Scientist: Which surface of the target, toxin CcdB from Rhodospirillales, does this 75-residue minibinder cover?

The target sequence is: MAQFDVHRNRGATRSGTPYLVVVQSQRFDASKRRVVVPLLAADAVQTAEPSLTPTFVVERRDVLLNPLQLASVPAEQLGERVCSLADDSDRIVAAIDLLISRAWG

The starting binder sequence is: SLELRAQMALIILEFGEMLGFASSKEEFRALLAGRPGFIEGAREIKEEVEAAPDISEELKENFRSFYRELASLAS

Computed backbone of the complex, before any changes:
């Protein structure tokens, strides 16, 4: 599992959160846990702040990255790898940095 | 590193959750007591953040401020 890979969510929340994007670096791939950010079905969430919750296209669907639900999950919660968001990694990093700065300050 | 950013975000989100449930400082400290090691873990992350060359000074200052408030509420 590589950083910025998008996997199907095998967890109980998969109906509203179809995908998870991996944000843990590749040097930790031997770990049994992954740090992920949920990618929610865009019709399931309304947001007023696009820079904190940016939208991506995965499998021709609009999905919304929600850093507020960033979590460490067991590797077995990650299903099939469906694509990579590495080309958009700056937007993902910026959203996490915005979370850090907005939560405090 | 992205992993350090993720650790900063996780601990900030846990703090915010405790603040959202607590209606007083004493109730916050009771919630914190149920999470032993939380403050020491936050301190360790703060020290790693201070030493990280890839964390901007703005983010370091925000995390410093976060830690000061956490420590103040816990004291």
């Amino acid at each position: 599992m590589a950083q910025f890979d998008v996997h199907r969510n095998r967890g109980a929340t998969r109906s509203g959160t179809p995908y998870l994007v991996v944000v843990q670096s590749q040097r930790f791939d031997a770990s049994k846990r992954r740090v992920v950010v949920p990618l929610l079905a865009a019709d399931a969430v309304q947001t007023a702040e696009p820079s904190l919750t940016p939208t991506f296209v995965v499998e021709r669907r609009d999905v919304l990255l929600n850093p507020l639900q960033l979590a460490s999950v067991p590797a077995e919660q990650l299903g099939e790898r469906v694509c990579s968001l590495a080309d958009d990694s700056d937007r993902i990093v910026a959203a996490i940095d915005l979370l850090i700065s907005r939560a405090w300050g | 590193s992205l992993e350090l950013r993720a650790q900063m975000a996780l601990i900030i989100l846990e703090f915010g959750e405790m603040l959202g449930f607590a209606s007083s400082k004493e109730e916050f400290r009771a919630l914190l007591a149920g999470r032993p090691g939380f403050i020491e873990g936050a301190r360790e992350i703060k020290e790693e953040v201070e030493a990280a060359p890839d964390i901007s000074e703005e983010l370091k200052e925000n995390f410093r401020s976060f830690y000061r408030e956490l420590a103040s509420l816990a004291s």

Colleague: It covers a largely hydrophobic patch. Binder helix 1 runs across target strand residues F4, V23 and A71, loop residues L68 and L70, and the target helix carrying D97, L99 and I100. Binder helix 4 meets that same helix and W104 in the target's tail. All structures and effects on binding here are computational predictions, not measurements.

Scientist: Each step modifies the best design so far, the parent sequence. Where does L10N+E69M land relative to the start?

Colleague: Below it in predicted binding, so it is dropped. Binder L10 rests against target L70 and A71, and binder E69 against target W104. The variant has no reliable placement. Polar asparagine may suit that greasy spot poorly, but neither substitution is isolated.

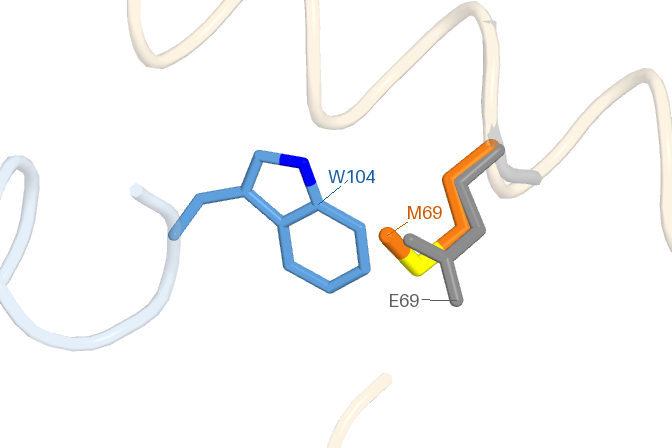
E69M is overlaid on the parent pose near target W104, with the old side chain gray, the new one orange and the target blue. These views use one predicted model apiece and draw its polar contacts as dashes; the discussion ignores those that don't recur across predictions.

Scientist: Is G16E likely to hurt the interaction?

Colleague: No, it is predicted to help, and it carries forward. The helix 1 glycine has no steady contact, whereas glutamate forms a salt bridge with target R102. That charge pairing apparently outweighs losing binder L59's contact with target S101 and binder S65's backbone hydrogen bond to target W104.

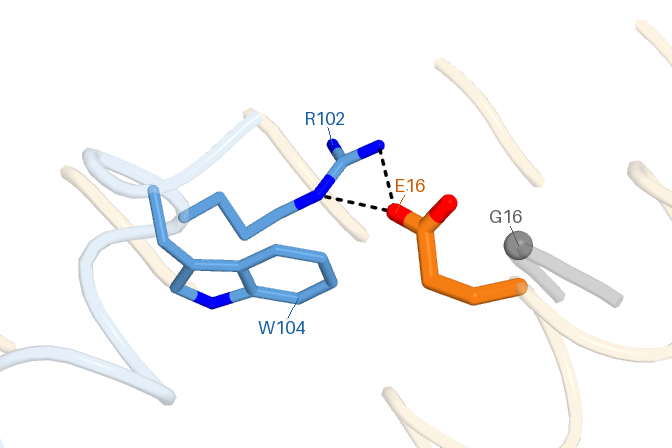
G16E is shown with target R102 and W104.

Scientist: Does the binder bind better with A30E+L31I?

Colleague: No, the prediction is about the same, so the parent sequence stays. Both positions lie in helix 2 and have no lasting target contact before or after.

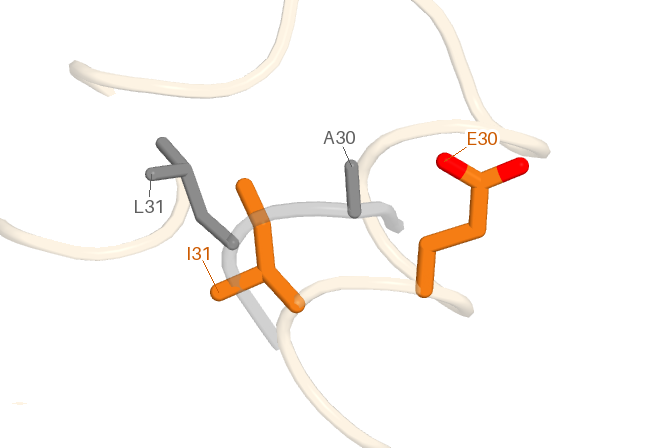
A30E+L31I is shown with no target residue close enough to draw.

Scientist: Where does Q7D+I12F+L13F land?

Colleague: Far below the parent sequence in the predictions, with no dependable pose. In helix 1, Q7 has no steady contact, I12 lies against target I100 and R102, and L13 nestles among target L68, L70 and L99. Adjacent aromatic rings may crowd this face.

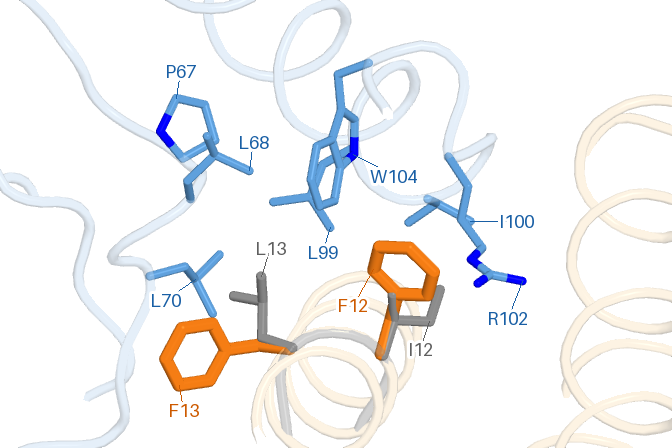
I12F+L13F is overlaid on the parent pose near target L68, L70, L99 and I100.

Scientist: Is E3A+A9G+L13F+F15L likely to hurt?

Colleague: Yes, the predicted loss is large, and the placement becomes uncertain. Binder E3 and F15 only graze the target, while A9 and L13 both meet target L70. Glycine could loosen helix 1 while phenylalanine alters the fit, though their effects cannot be separated.

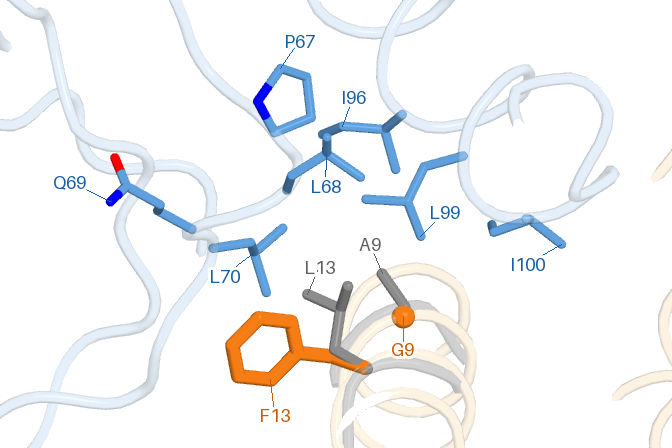
A9G+L13F is overlaid on the parent pose near target L68, L70 and L99.

Scientist: Does it bind better with A9M+F15H?

Colleague: No, it is predicted to be much worse, without a settled pose. Small binder A9 sits against target L70, so methionine may lack room. Histidine replaces a ring that just brushes target R102, and could also contribute.

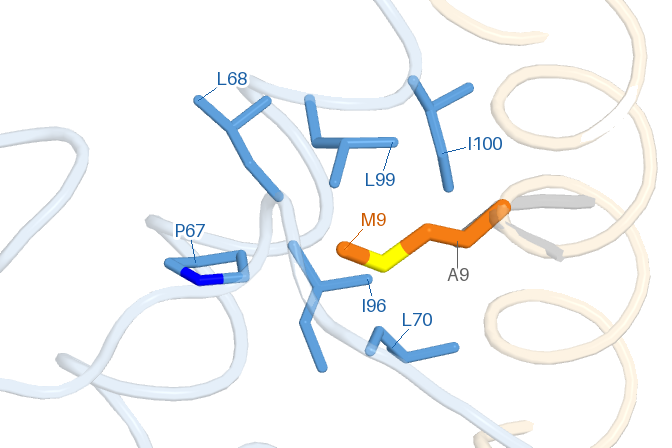
A9M is overlaid on the parent pose near target L70, I96 and L99.

Scientist: Where does L59P land?

Colleague: Below the parent sequence in modelled binding. The helix 4 leucine contacts target D97 and I100. Proline keeps neither contact, and the binder adopts a different pose, suggesting that this design relies on that packing for its orientation.

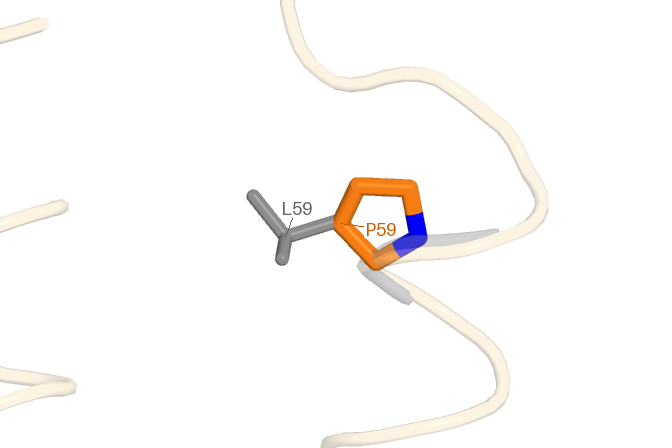
L59P is shown with the old binder overlaid on the new pose and no target residue close enough to draw.

Scientist: Is A6V+F66I likely to hurt?

Colleague: No, it is expected to help, and both are kept. In helix 1, valine packs against target V23 and V35, where alanine only skims V35 and L70. In helix 4, isoleucine trades a glancing contact with target R102 for packing against A103 and W104. Binder L19 also gains target W104, and binder L59 and N62 engage target S101, although binder L10 loses target A71. Better hydrophobic fit at either site could explain the gain.

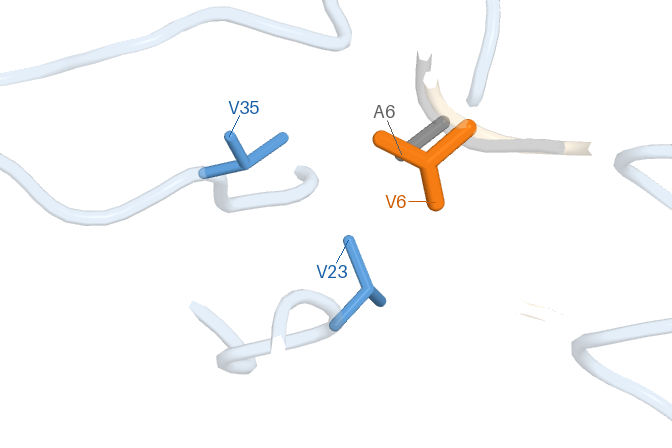
A6V is shown with target V23 and V35.

Scientist: Does it bind better with E44R+L59P+E69F?

Colleague: Yes, better by prediction, and all three carry forward. Binder F69 lies against target W104, which the glutamate hardly reaches, so aromatic packing is a plausible contributor. Position 44, in helix 3, stays off the interface. Proline, unfavorable alone earlier, now contacts target I100 and S101, though not D97. Helix 1 gains contacts with target L70 and A71, while binder N62 lets go of target S101. No single substitution can take the credit.

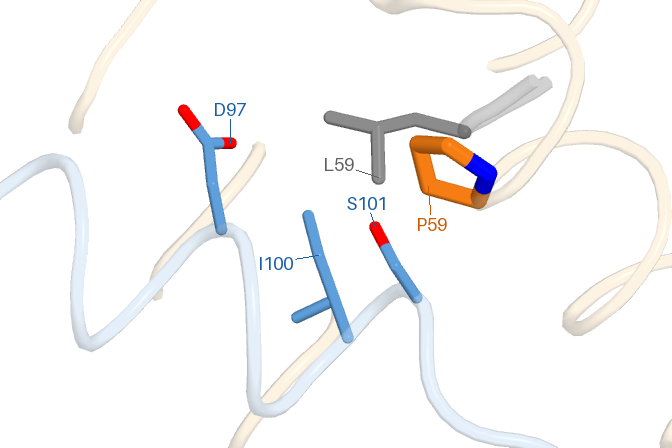
L59P is shown with target D97, I100 and S101.

Scientist: Where does E3V+L19N land?

Colleague: Far below the parent sequence in computed binding, with no trustworthy placement. Binder E3 has no steady partner, but L19 helps cover target W104. Putting a polar amide beside that ring may be the greater cost.

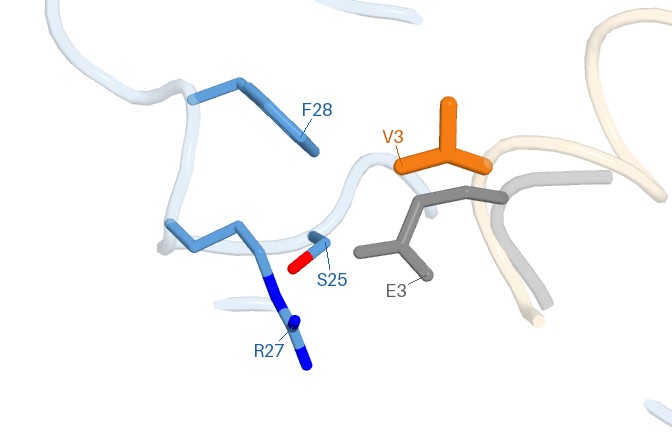
E3V is overlaid on the parent pose near target S25, R27 and F28.

Scientist: Is L2F+E3R+R5S+V6T likely to hurt?

Colleague: Yes, a severe loss is predicted, and the pose is unresolved. At the start of helix 1, L2 touches target F4, R5 meets target I100 and forms a salt bridge with D97, and V6 covers target V23 and V35. Serine cannot supply that charge, and threonine brings a hydroxyl to a nonpolar site. Either could matter.

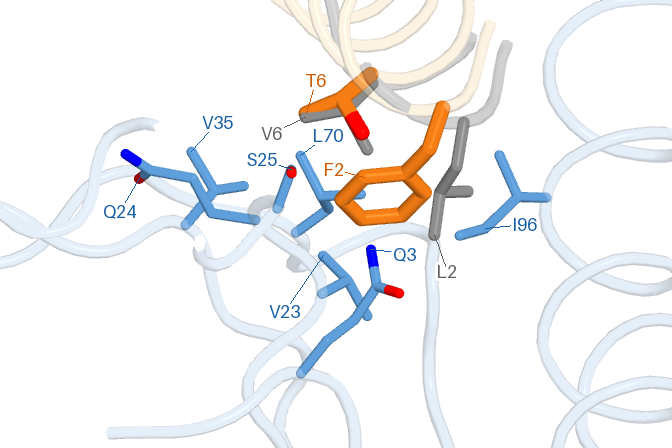
L2F+V6T is overlaid on the parent pose near target Q3, V23 and V35.

Scientist: Does it bind better with E3I+V6N+L13I+N62Y?

Colleague: No, far worse in the predictions, which give no clear docking position. The substitutions make binder position 6 polar, reshape the side chain facing the target's leucines, and remove the N62 amide that hydrogen-bonds to the backbone of target I100 and R102. The damage may be shared.

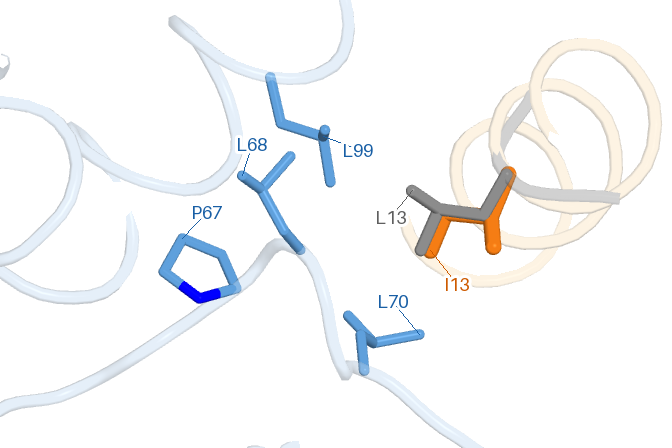
L13I is overlaid on the parent pose near target P67, L68, L70 and L99.

Scientist: Where does V6A alone land?

Colleague: Far below the parent sequence in predicted binding, with no reliable pose. This isolates the valine and suggests that its packing against target V23 and V35 is an anchor. Earlier designs dock with alanine there, so the dependence seems to vary with the surrounding sequence.

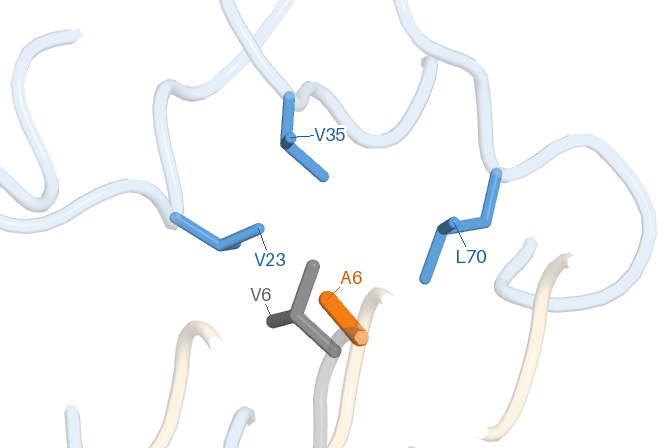
V6A is shown with target V23, V35 and L70.

Scientist: Is V6I+L19K+N62Y+I66V likely to hurt?

Colleague: No, the modelled interaction stays about the same, and the parent sequence is retained. Binder I6 reaches target V23, Q24 and I96, while Y62 replaces hydrogen bonds with packing along target I100, S101 and R102. Binder positions 15, 19 and 66 lose target W104, but L13 and E16 pick it up. The gains and losses may cancel.

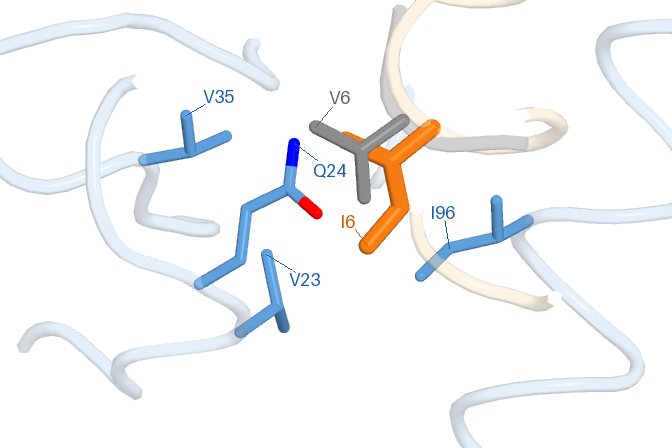
V6I is shown with target V23, Q24, V35 and I96.

Scientist: Does it bind better with L13F+P59I?

Colleague: No, it is predicted to be worse. Binder F13 still meets target L68, L70 and L99, and I59 adds target D97 to proline's contacts. However, binder A9 and L10 lose target L70 and A71 respectively, and the salt bridge from binder E16 to target R102 disappears. The ring seems to fit, perhaps at its neighbors' expense.

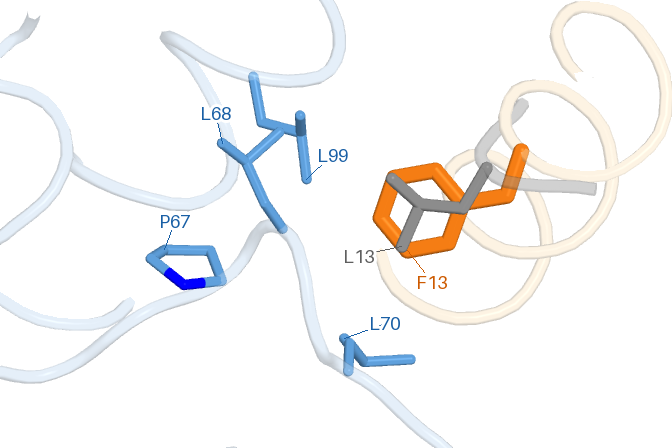
L13F is shown with target P67, L68, L70 and L99.

Scientist: Where does I11A+F21G+K46L+A71E land?

Colleague: Above the parent sequence in predicted binding, so all four are kept. Binder positions 11 and 21 are in helix 1, 46 in helix 3 and 71 in helix 4. None steadily touches the target before or after, and binder A9 loses target L70. The contacts do not explain this gain.

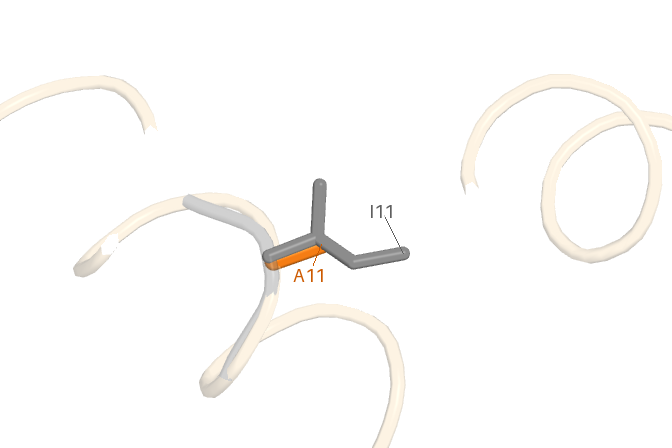
I11A is shown with no target residue close enough to draw.

Scientist: Is R5M+L13F+F69H likely to hurt?

Colleague: Yes, a large loss is expected, and no convincing pose emerges. Methionine cannot keep the salt bridge to target D97, phenylalanine adds bulk against the target's leucines, and histidine offers target W104 a smaller, more polar ring. Any of these could contribute.

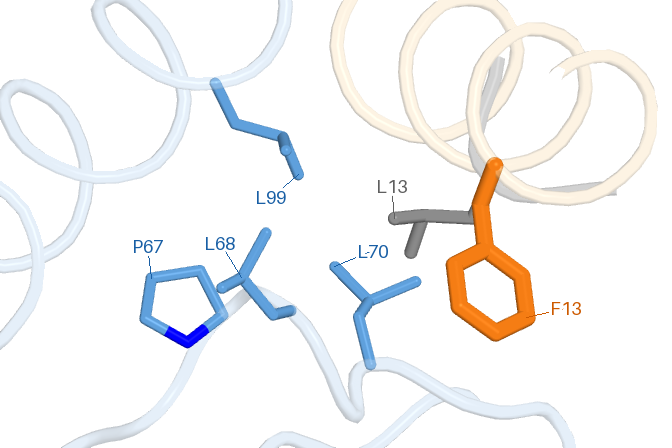
L13F is overlaid on the parent pose near target P67, L68, L70 and L99.

Scientist: Does it bind better with Q7D+L13H+P59L+I66F?

Colleague: No, computed binding is much worse, and the placement is uncertain. Binder Q7 has no steady contact, but histidine brings polarity to target L68, L70 and L99, a likely mismatch. The two reversions also change the side chains meeting target I100, S101 and W104.

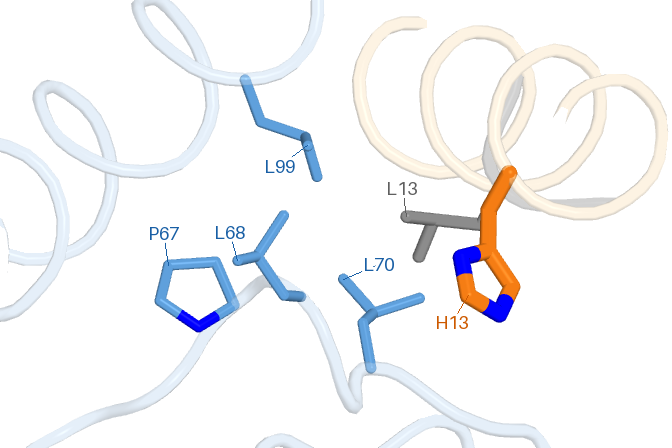
L13H is overlaid on the parent pose near target P67, L68, L70 and L99.

Scientist: Where does V6E+I12M+N62Q land?

Colleague: Far below the parent sequence in the predictions, with no well-defined pose. Burying glutamate against target V23 and V35 would probably be costly. Methionine also changes the shape facing target I100, and the longer glutamine may misplace the amide that bonds to the target backbone.

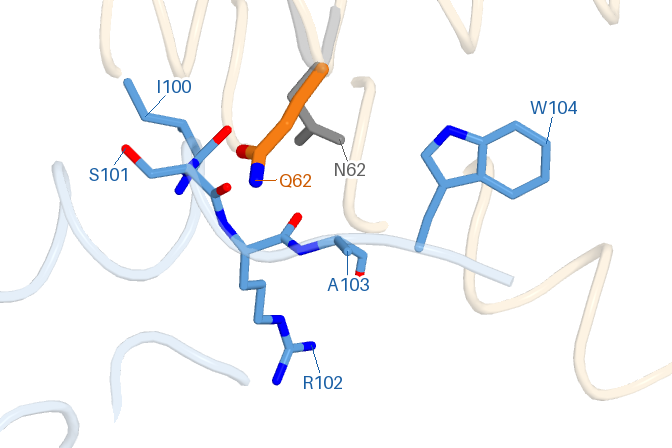
N62Q is overlaid on the parent pose near target I100, S101 and R102.

Scientist: Which design is best overall?

Colleague: The one carrying A6V+I11A+G16E+F21G+E44R+K46L+L59P+F66I+E69F+A71E. Its predicted binding is far better than the start's, and its interface is modelled with confidence.

Its sequence is: SLELRVQMALAILEFEEMLGGASSKEEFRALLAGRPGFIEGARRILEEVEAAPDISEEPKENFRSIYRFLESLAS

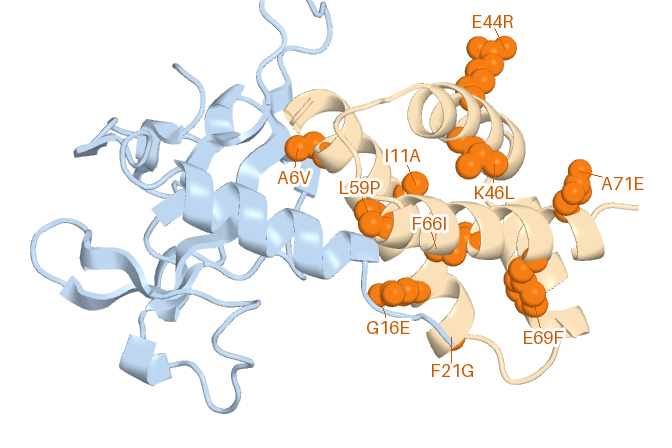
The whole final complex shows the target in pale blue, the binder in pale orange and side chains that differ from the start as orange spheres.

Scientist: What does this target want from a binder?

Colleague: The predictions favor an aliphatic face on helix 1. Valine at position 6, against target V23 and V35, has the clearest support, and isoleucine is tolerated in one combination. Binder L10 and L13 cover the patch around target L70, while M8 and I12 meet target I100. Complementary charges flank this face: binder R5 pairs with target D97, and binder E16, beneficial on its own, with target R102.

At the target's tail, they favor hydrophobic side chains around W104, supplied by binder F15, L19, I66 and F69, with binder N62 hydrogen-bonding to the nearby backbone. That arrangement has some flexibility, and proline at binder position 59 depends on context.

They disfavor shrinking binder position 6. On the less direct evidence of combined substitutions, they also disfavor polar residues at 6, 10 or 13, aromatic bulk at 13, glycine or methionine at 9, and losing the positive charge at 5.